# Redesigning a nanobody against the Rieske domain of carnitine monooxygenase

A phenylalanine on a beta strand, with other aromatic side chains and a few charged ones nearby, marked this site on the Rieske domain of the carnitine monooxygenase oxygenase subunit from Acinetobacter baumannii. All structures and outcomes below were predicted rather than measured, and real binding may differ.

Target: WICVAHSSELAQPNDYITRKVIGENIVIIRGKDSVLRAFYNVCPHRGHELLSGSGKAKNVITCPYHAWTFKLDGSLALARNCDHVESFDKENSSMVPLKVEEYAGFLFI

Starting nanobody: EVQLLESGGGLVQPGGSLRLSCAASGFTSSNSFMSWVRQAPGKGPEWVSGIRTRNGKIYYARSVKGRFTISRDNSKNTLYLQMNSLRAEDTAVYYCARLEYYDDYDYDYVGPFYRGQGTLVTVSS

Here is the predicted structure of the unmutated complex.
Amino acid sequence: WICVAHSSELAQPNDYITRKVIGENIVIIRGKDSVLRAFYNVCPHRGHELLSGSGKAKNVITCPYHAWTFKLDGSLALARNCDHVESFDKENSSMVPLKVEEYAGFLFI
Amino acid sequence: EVQLLESGGGLVQPGGSLRLSCAASGFTSSNSFMSWVRQAPGKGPEWVSGIRTRNGKIYYARSVKGRFTISRDNSKNTLYLQMNSLRAEDTAVYYCARLEYYDDYDYDYVGPFYRGQGTLVTVSS
């Protein structure tokens, strides 16, 4: 377990932060349901970084490269140019989650 | 050889005051989130207050806001918690905790997390 933040950085719904941990790029987001979720900060399509810095996310996360769009729970909402791909598996094209544990407001992954 | 050592705990009556200290040694970074955490008997850990060393921003848990004051002495590398208007529910072991960052100006590159051994505060008649 590695401590990556304090929850005071993620006080409100749609707040997000990004971290670089042991060579990995991580994003932590408080969803509209007030649940904290962590993901690798990488679009599963082409590996582009999804969010930078910290701030308030919109209700969806859009990859700047090909506009793949994800809900704040990490699930794929929209994948451009995949309508004609018979082997495309939308369920396996989500953001990759990480487990988050909390100790006195400190967040561990 | 990083060390955090809390002191200043003890027995006080309700309405009383105490000042806790956390002496730090072995730290080289100037970018950290320094906090007080407490744990009452049979309860989970509770964050109390914190200070970000880069910009000096201070945070308090709602349960202590207005009664407790966090402060820091940079020349002595010491974190303080001034506790006023103490109540029975403030009885706990108080820990000093620090999240370090490798970059002195950013939070992107997280470093290690440290917690001290704690100092007991008992608020009782």

Numbering is sequential along each chain and follows no antibody scheme. Each candidate carried substitutions in the template, the best binder up to that point.

## Candidate 1: leucine in place of Tyr101, glutamine in place of Tyr107

In the binder's CDR3 loop, Tyr101 grazed target Glu9 and Arg19, while Tyr107 made a backbone hydrogen bond to Arg19. The candidate came out far ahead in the prediction and became the template.

Leu101 rested against target Arg19, Gln107 brushed target Lys20, and binder Trp47 gained a hydrogen bond to target His6. Leucine may have suited the arginine's hydrocarbon stem, though neither substitution was tested alone.

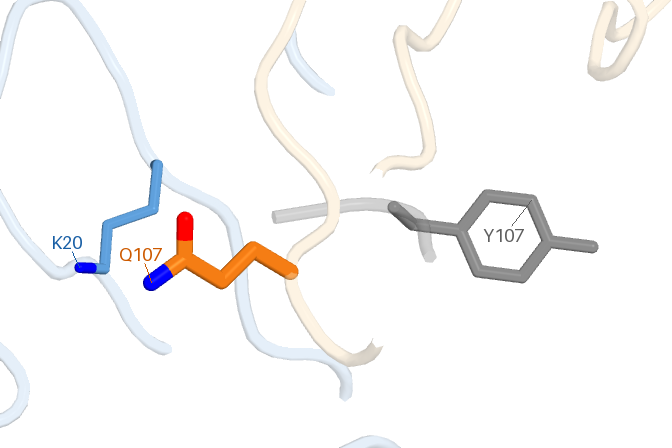
Glutamine (orange) in place of Tyr107 (gray, old binder overlaid on the new pose), with target Lys20 (blue). In every panel, a dashed line is a polar contact in that particular model; the discussion ignores those that don't recur across predictions.

## Candidate 2: valine in place of Phe113

Phe113 in CDR3 lay against target Cys3 and Phe106. Valine fell behind the template. It touched only Cys3, probably being too short to reach the ring.

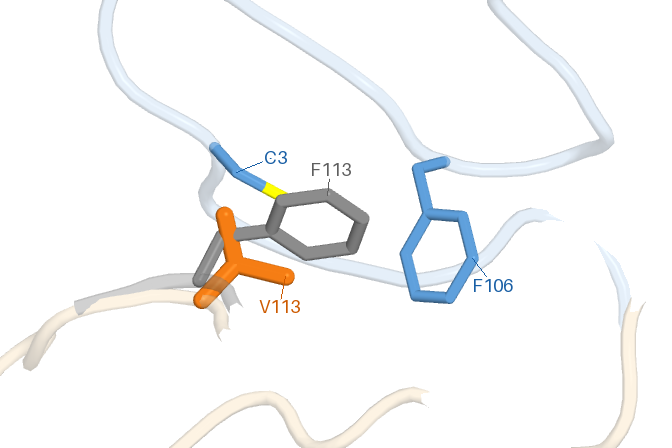
Valine in place of Phe113, with target Cys3 and Phe106.

## Candidate 3: asparagine in place of Arg52

Arg52 in CDR2 formed a salt bridge with target Glu9 but sat near the target's positive Arg19. The prediction came out about level, so arginine stayed. Asparagine hydrogen-bonded to Glu9, and relief from repulsion may have offset the lost bridge.

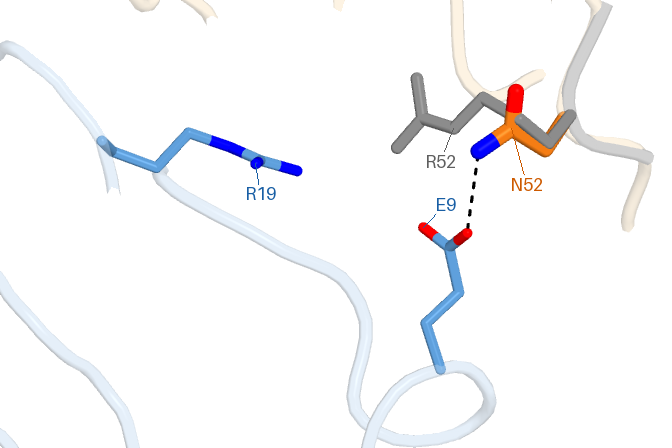
Asparagine in place of Arg52, with target Glu9 and Arg19.

## Candidate 4: asparagine in place of Arg52, tyrosine in place of Leu101

Binder Arg52 paired with target Glu9, and Leu101 leaned on target Arg19. This combination finished far behind.

Asn52 hardly reached Glu9, while Tyr101 hydrogen-bonded to it and still touched Arg19. Since asparagine alone was neutral, tyrosine was the likely cause, perhaps by displacing binder Phe33 and Tyr59, which both lost contact with Glu9.

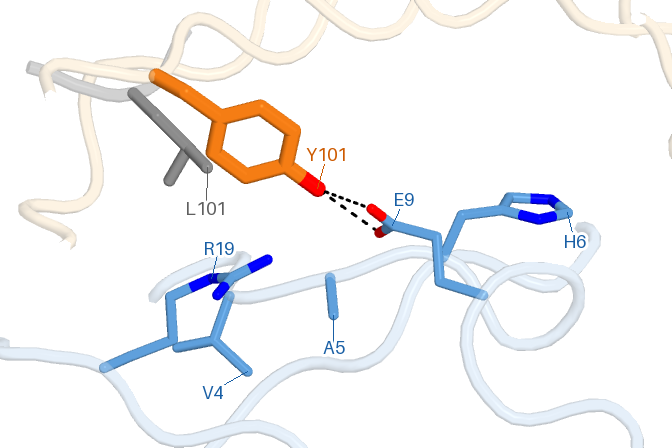
Tyrosine in place of Leu101, with target His6, Glu9 and Arg19.

## Candidate 5: arginine in place of Phe33, leucine in place of Ala97

Phe33 in CDR1 touched target His6, Glu9 and Phe106, and Ala97 in CDR3 also met Phe106. The prediction put the pair far behind.

Leu97 kept its contact. Arg33 retained His6 and hydrogen-bonded to target Ser8 but lost the other two. A charge beside an aromatic patch may have been costly, although leucine could have contributed.

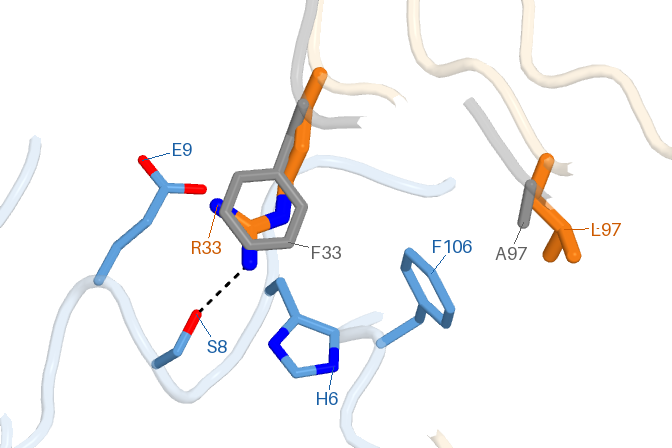
Arginine in place of Phe33 and leucine in place of Ala97, with target His6, Ser8, Glu9 and Phe106.

## Candidate 6: leucine in place of Gly111

Gly111 in CDR3 only skimmed target Cys3. Leucine came out far behind, and the binder could not be placed reliably. The loop possibly needed glycine's small size or backbone freedom.

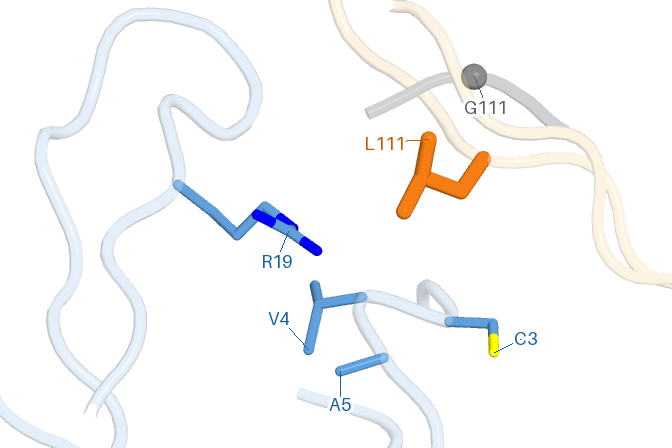
Leucine in place of Gly111, with target Cys3, Val4, Ala5 and Arg19.

## Candidate 7: isoleucine in place of Phe33, lysine in place of Arg52

Binder Phe33 spanned target His6, Glu9 and Phe106, while Arg52 bridged to Glu9. The candidate trailed the template.

Lysine reproduced both the bridge and the nearness to target Arg19. Ile33 missed Phe106, and binder Trp47 lost its hydrogen bond to His6, which together may explain the setback.

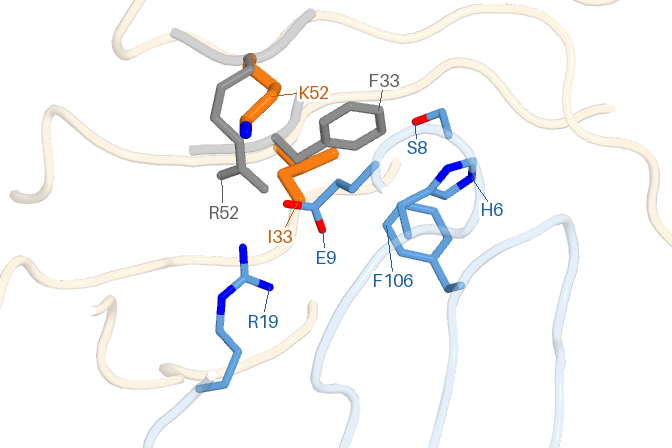
Isoleucine in place of Phe33 and lysine in place of Arg52, with target His6, Glu9, Arg19 and Phe106.

## Candidate 8: arginine in place of Leu101, aspartate in place of Val110

Leu101 touched target Arg19. Val110, also in CDR3, nestled among target Val4, Arg19 and Val21 and bonded backbone to backbone with Lys20. The result landed far behind.

Arg101 scarcely met Arg19, and Asp110 merely grazed target Ile2. Charged side chains probably could not replace the nonpolar packing.

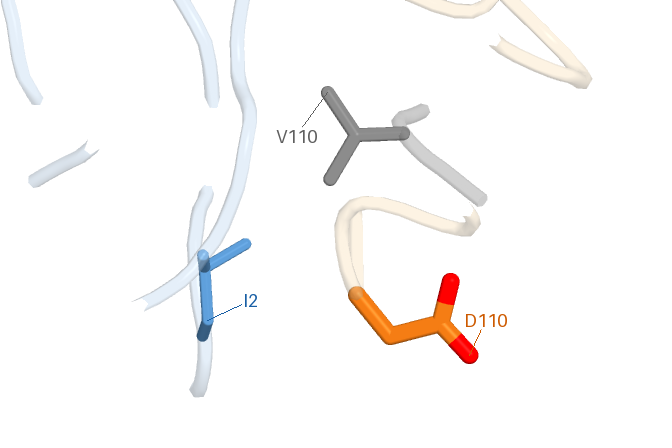
Aspartate in place of Val110, with target Ile2 and the old binder overlaid on the new pose.

## Candidate 9: leucine in place of Val110, methionine in place of Gly111

Binder Val110 contacted target Val4 and Arg19 through Val21, while Gly111 brushed target Cys3. The candidate dropped far behind, with no dependable docking arrangement. Crowding at position 111 would fit candidate 6, but leucine's share remained unknown.

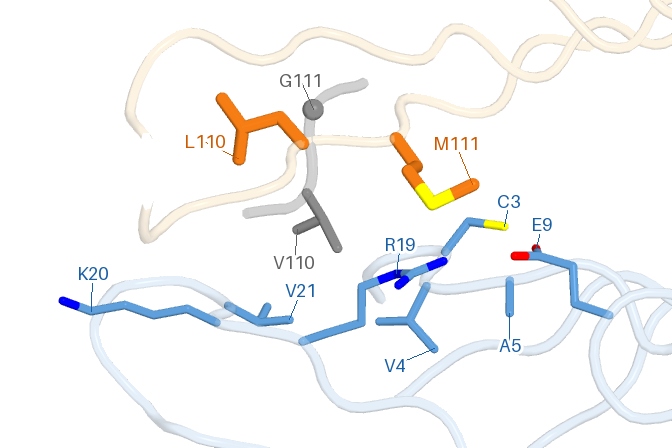
Leucine in place of Val110 and methionine in place of Gly111, with target Cys3, Val4, Arg19, Lys20 and Val21.

## Candidate 10: phenylalanine in place of Leu99, tryptophan in place of Phe113

In CDR3, Leu99 lay along target Cys3, Val4 and Ala5, and Phe113 met target Cys3 and Phe106. The pair edged slightly ahead and was carried forward.

Phe99 additionally reached Phe106, while Trp113 added target Tyr103 and Phe108. The larger side chains probably covered the aromatic patch more fully.

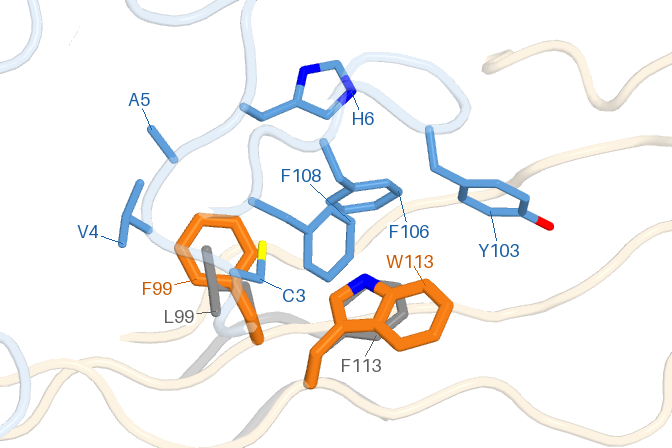
Phenylalanine in place of Leu99 and tryptophan in place of Phe113, with target Cys3, Tyr103, Phe106 and Phe108.

## Candidate 11: asparagine in place of Phe99, valine in place of Trp113

Together, these binder rings covered target Cys3 through Ala5, Tyr103, Phe106 and Phe108. Replacing them left the candidate far behind in the prediction. Its placement was uncertain, plausibly because so much hydrophobic surface was gone.

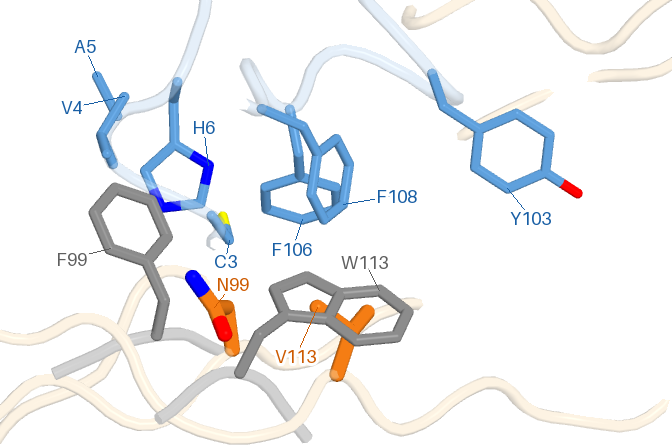
Asparagine in place of Phe99 and valine in place of Trp113, with target Cys3, Tyr103, Phe106 and Phe108.

## Candidate 12: glycine in place of Asp106

The binder's Asp106, in CDR3, had no lasting contact with the target. Glycine came out ahead and joined the template.

It made no stable contact either, though binder Gln107 settled against target Lys20. The contacts explained little; the loop may have benefited from flexibility or less negative charge.

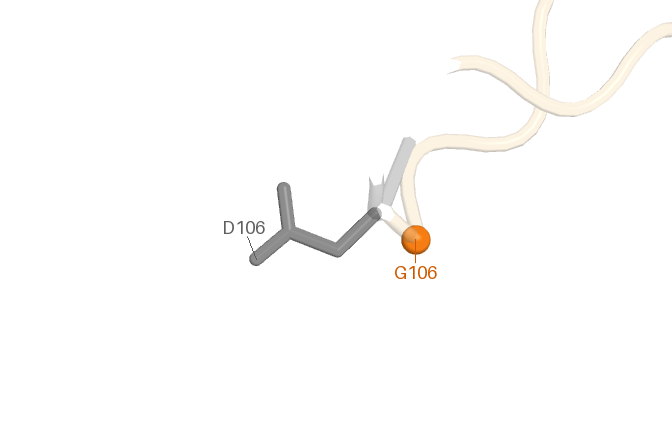
Glycine in place of binder Asp106, with no target residue near enough to draw.

## Candidate 13: tyrosine in place of Ala97, glutamine in place of Tyr109

In CDR3, Ala97 touched target Phe106, and Tyr109 rested on target Lys20. The candidate roughly tied with the template and was not kept. Tyr97 added target Tyr103 while Gln109 nearly let go of Lys20, so gain and loss may have cancelled.

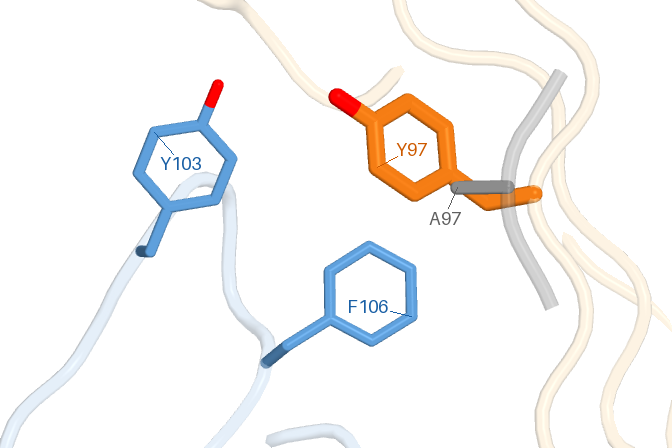
Tyrosine in place of Ala97, with target Tyr103 and Phe106.

## Candidate 14: leucine in place of Phe99, glutamate in place of Asp104

Phe99 touched target Cys3 through Ala5 and Phe106, whereas Asp104 in CDR3 had no consistent partner. The prediction hardly moved, and the template stood.

Glu104 found no regular partner either. Leu99 lost Phe106, but binder Phe33 picked it up, perhaps compensating.

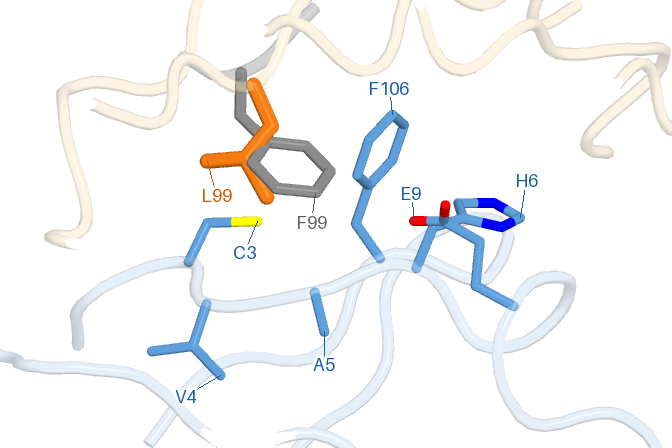
Leucine in place of Phe99, with target Cys3, Val4, Ala5 and Phe106.

## Candidate 15: threonine in place of Ala97, tyrosine in place of Leu101

Binder Ala97 met target Phe106, and Leu101 met target Arg19. This candidate ended far behind, without a trustworthy pose. Tyrosine at 101 was again a suspect, although the polar, branched threonine could also have interfered.

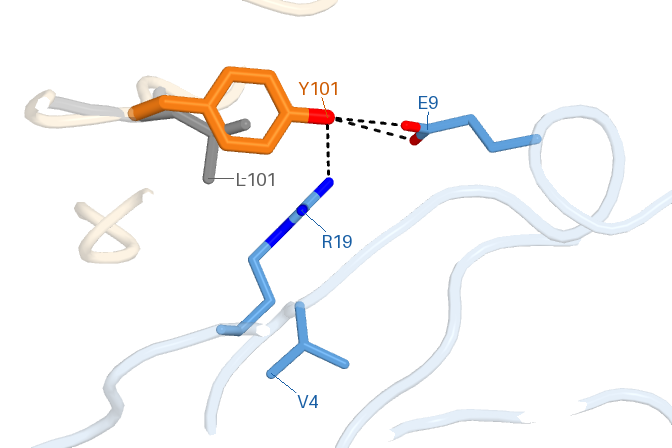
Tyrosine in place of Leu101, with target Val4, Glu9 and Arg19.

## Candidate 16: leucine in place of Phe99, phenylalanine in place of Trp113

Both binder residues touched target Cys3 and Phe106, with Trp113 extending to Tyr103 and Phe108. The reversal came out behind.

Leu99 lost Phe106, and Phe113 lacked both extended contacts. Because candidate 14 tolerated leucine, losing tryptophan probably mattered more.

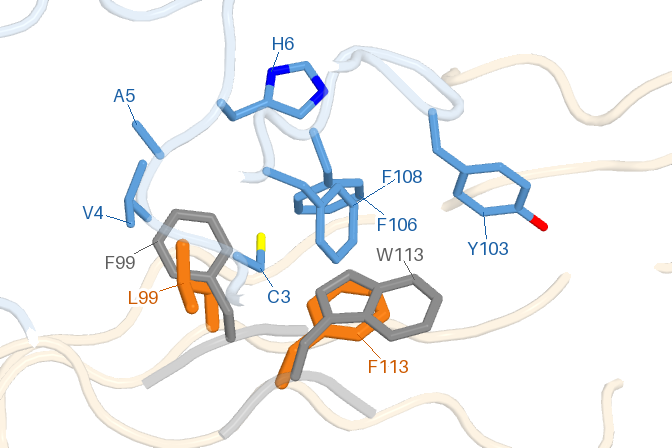
Leucine in place of Phe99 and phenylalanine in place of Trp113, with target Cys3, Tyr103, Phe106 and Phe108.

## What this target wanted from a binder

Candidate 12 was best overall, carrying Phe99, Leu101, Gly106, Gln107 and Trp113. It came out far ahead of the start, with a moderately confident predicted interface.

Final nanobody: EVQLLESGGGLVQPGGSLRLSCAASGFTSSNSFMSWVRQAPGKGPEWVSGIRTRNGKIYYARSVKGRFTISRDNSKNTLYLQMNSLRAEDTAVYYCARFELYDDYGQDYVGPWYRGQGTLVTVSS

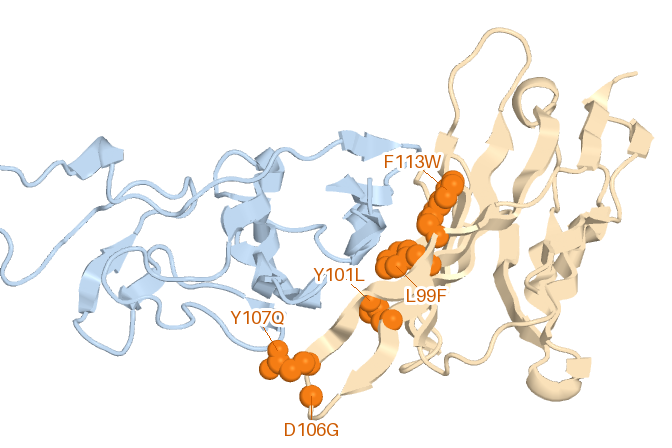
The final complex, with the target pale blue, the binder pale orange and the substituted side chains as orange spheres.

The predictions favored broad hydrophobic coverage of target Cys3, Tyr103, Phe106 and Phe108, using tryptophan at binder position 113 and phenylalanine or leucine at 99. Around target Arg19 and Lys20, they favored leucine at 101 and valine at 110, with backbone hydrogen bonds from binder residues 108 and 110. Binder Phe33 and Trp47 covered target His6, while position 52 accepted arginine or asparagine opposite target Glu9. Glycine was preferred to aspartate at binder position 106.

The binder changes to avoid, on these predictions, were bulk at 111, a small side chain at 113 and tyrosine at 101. Charges at 33, 101 and 110 also fared poorly, though they were tried only in paired substitutions.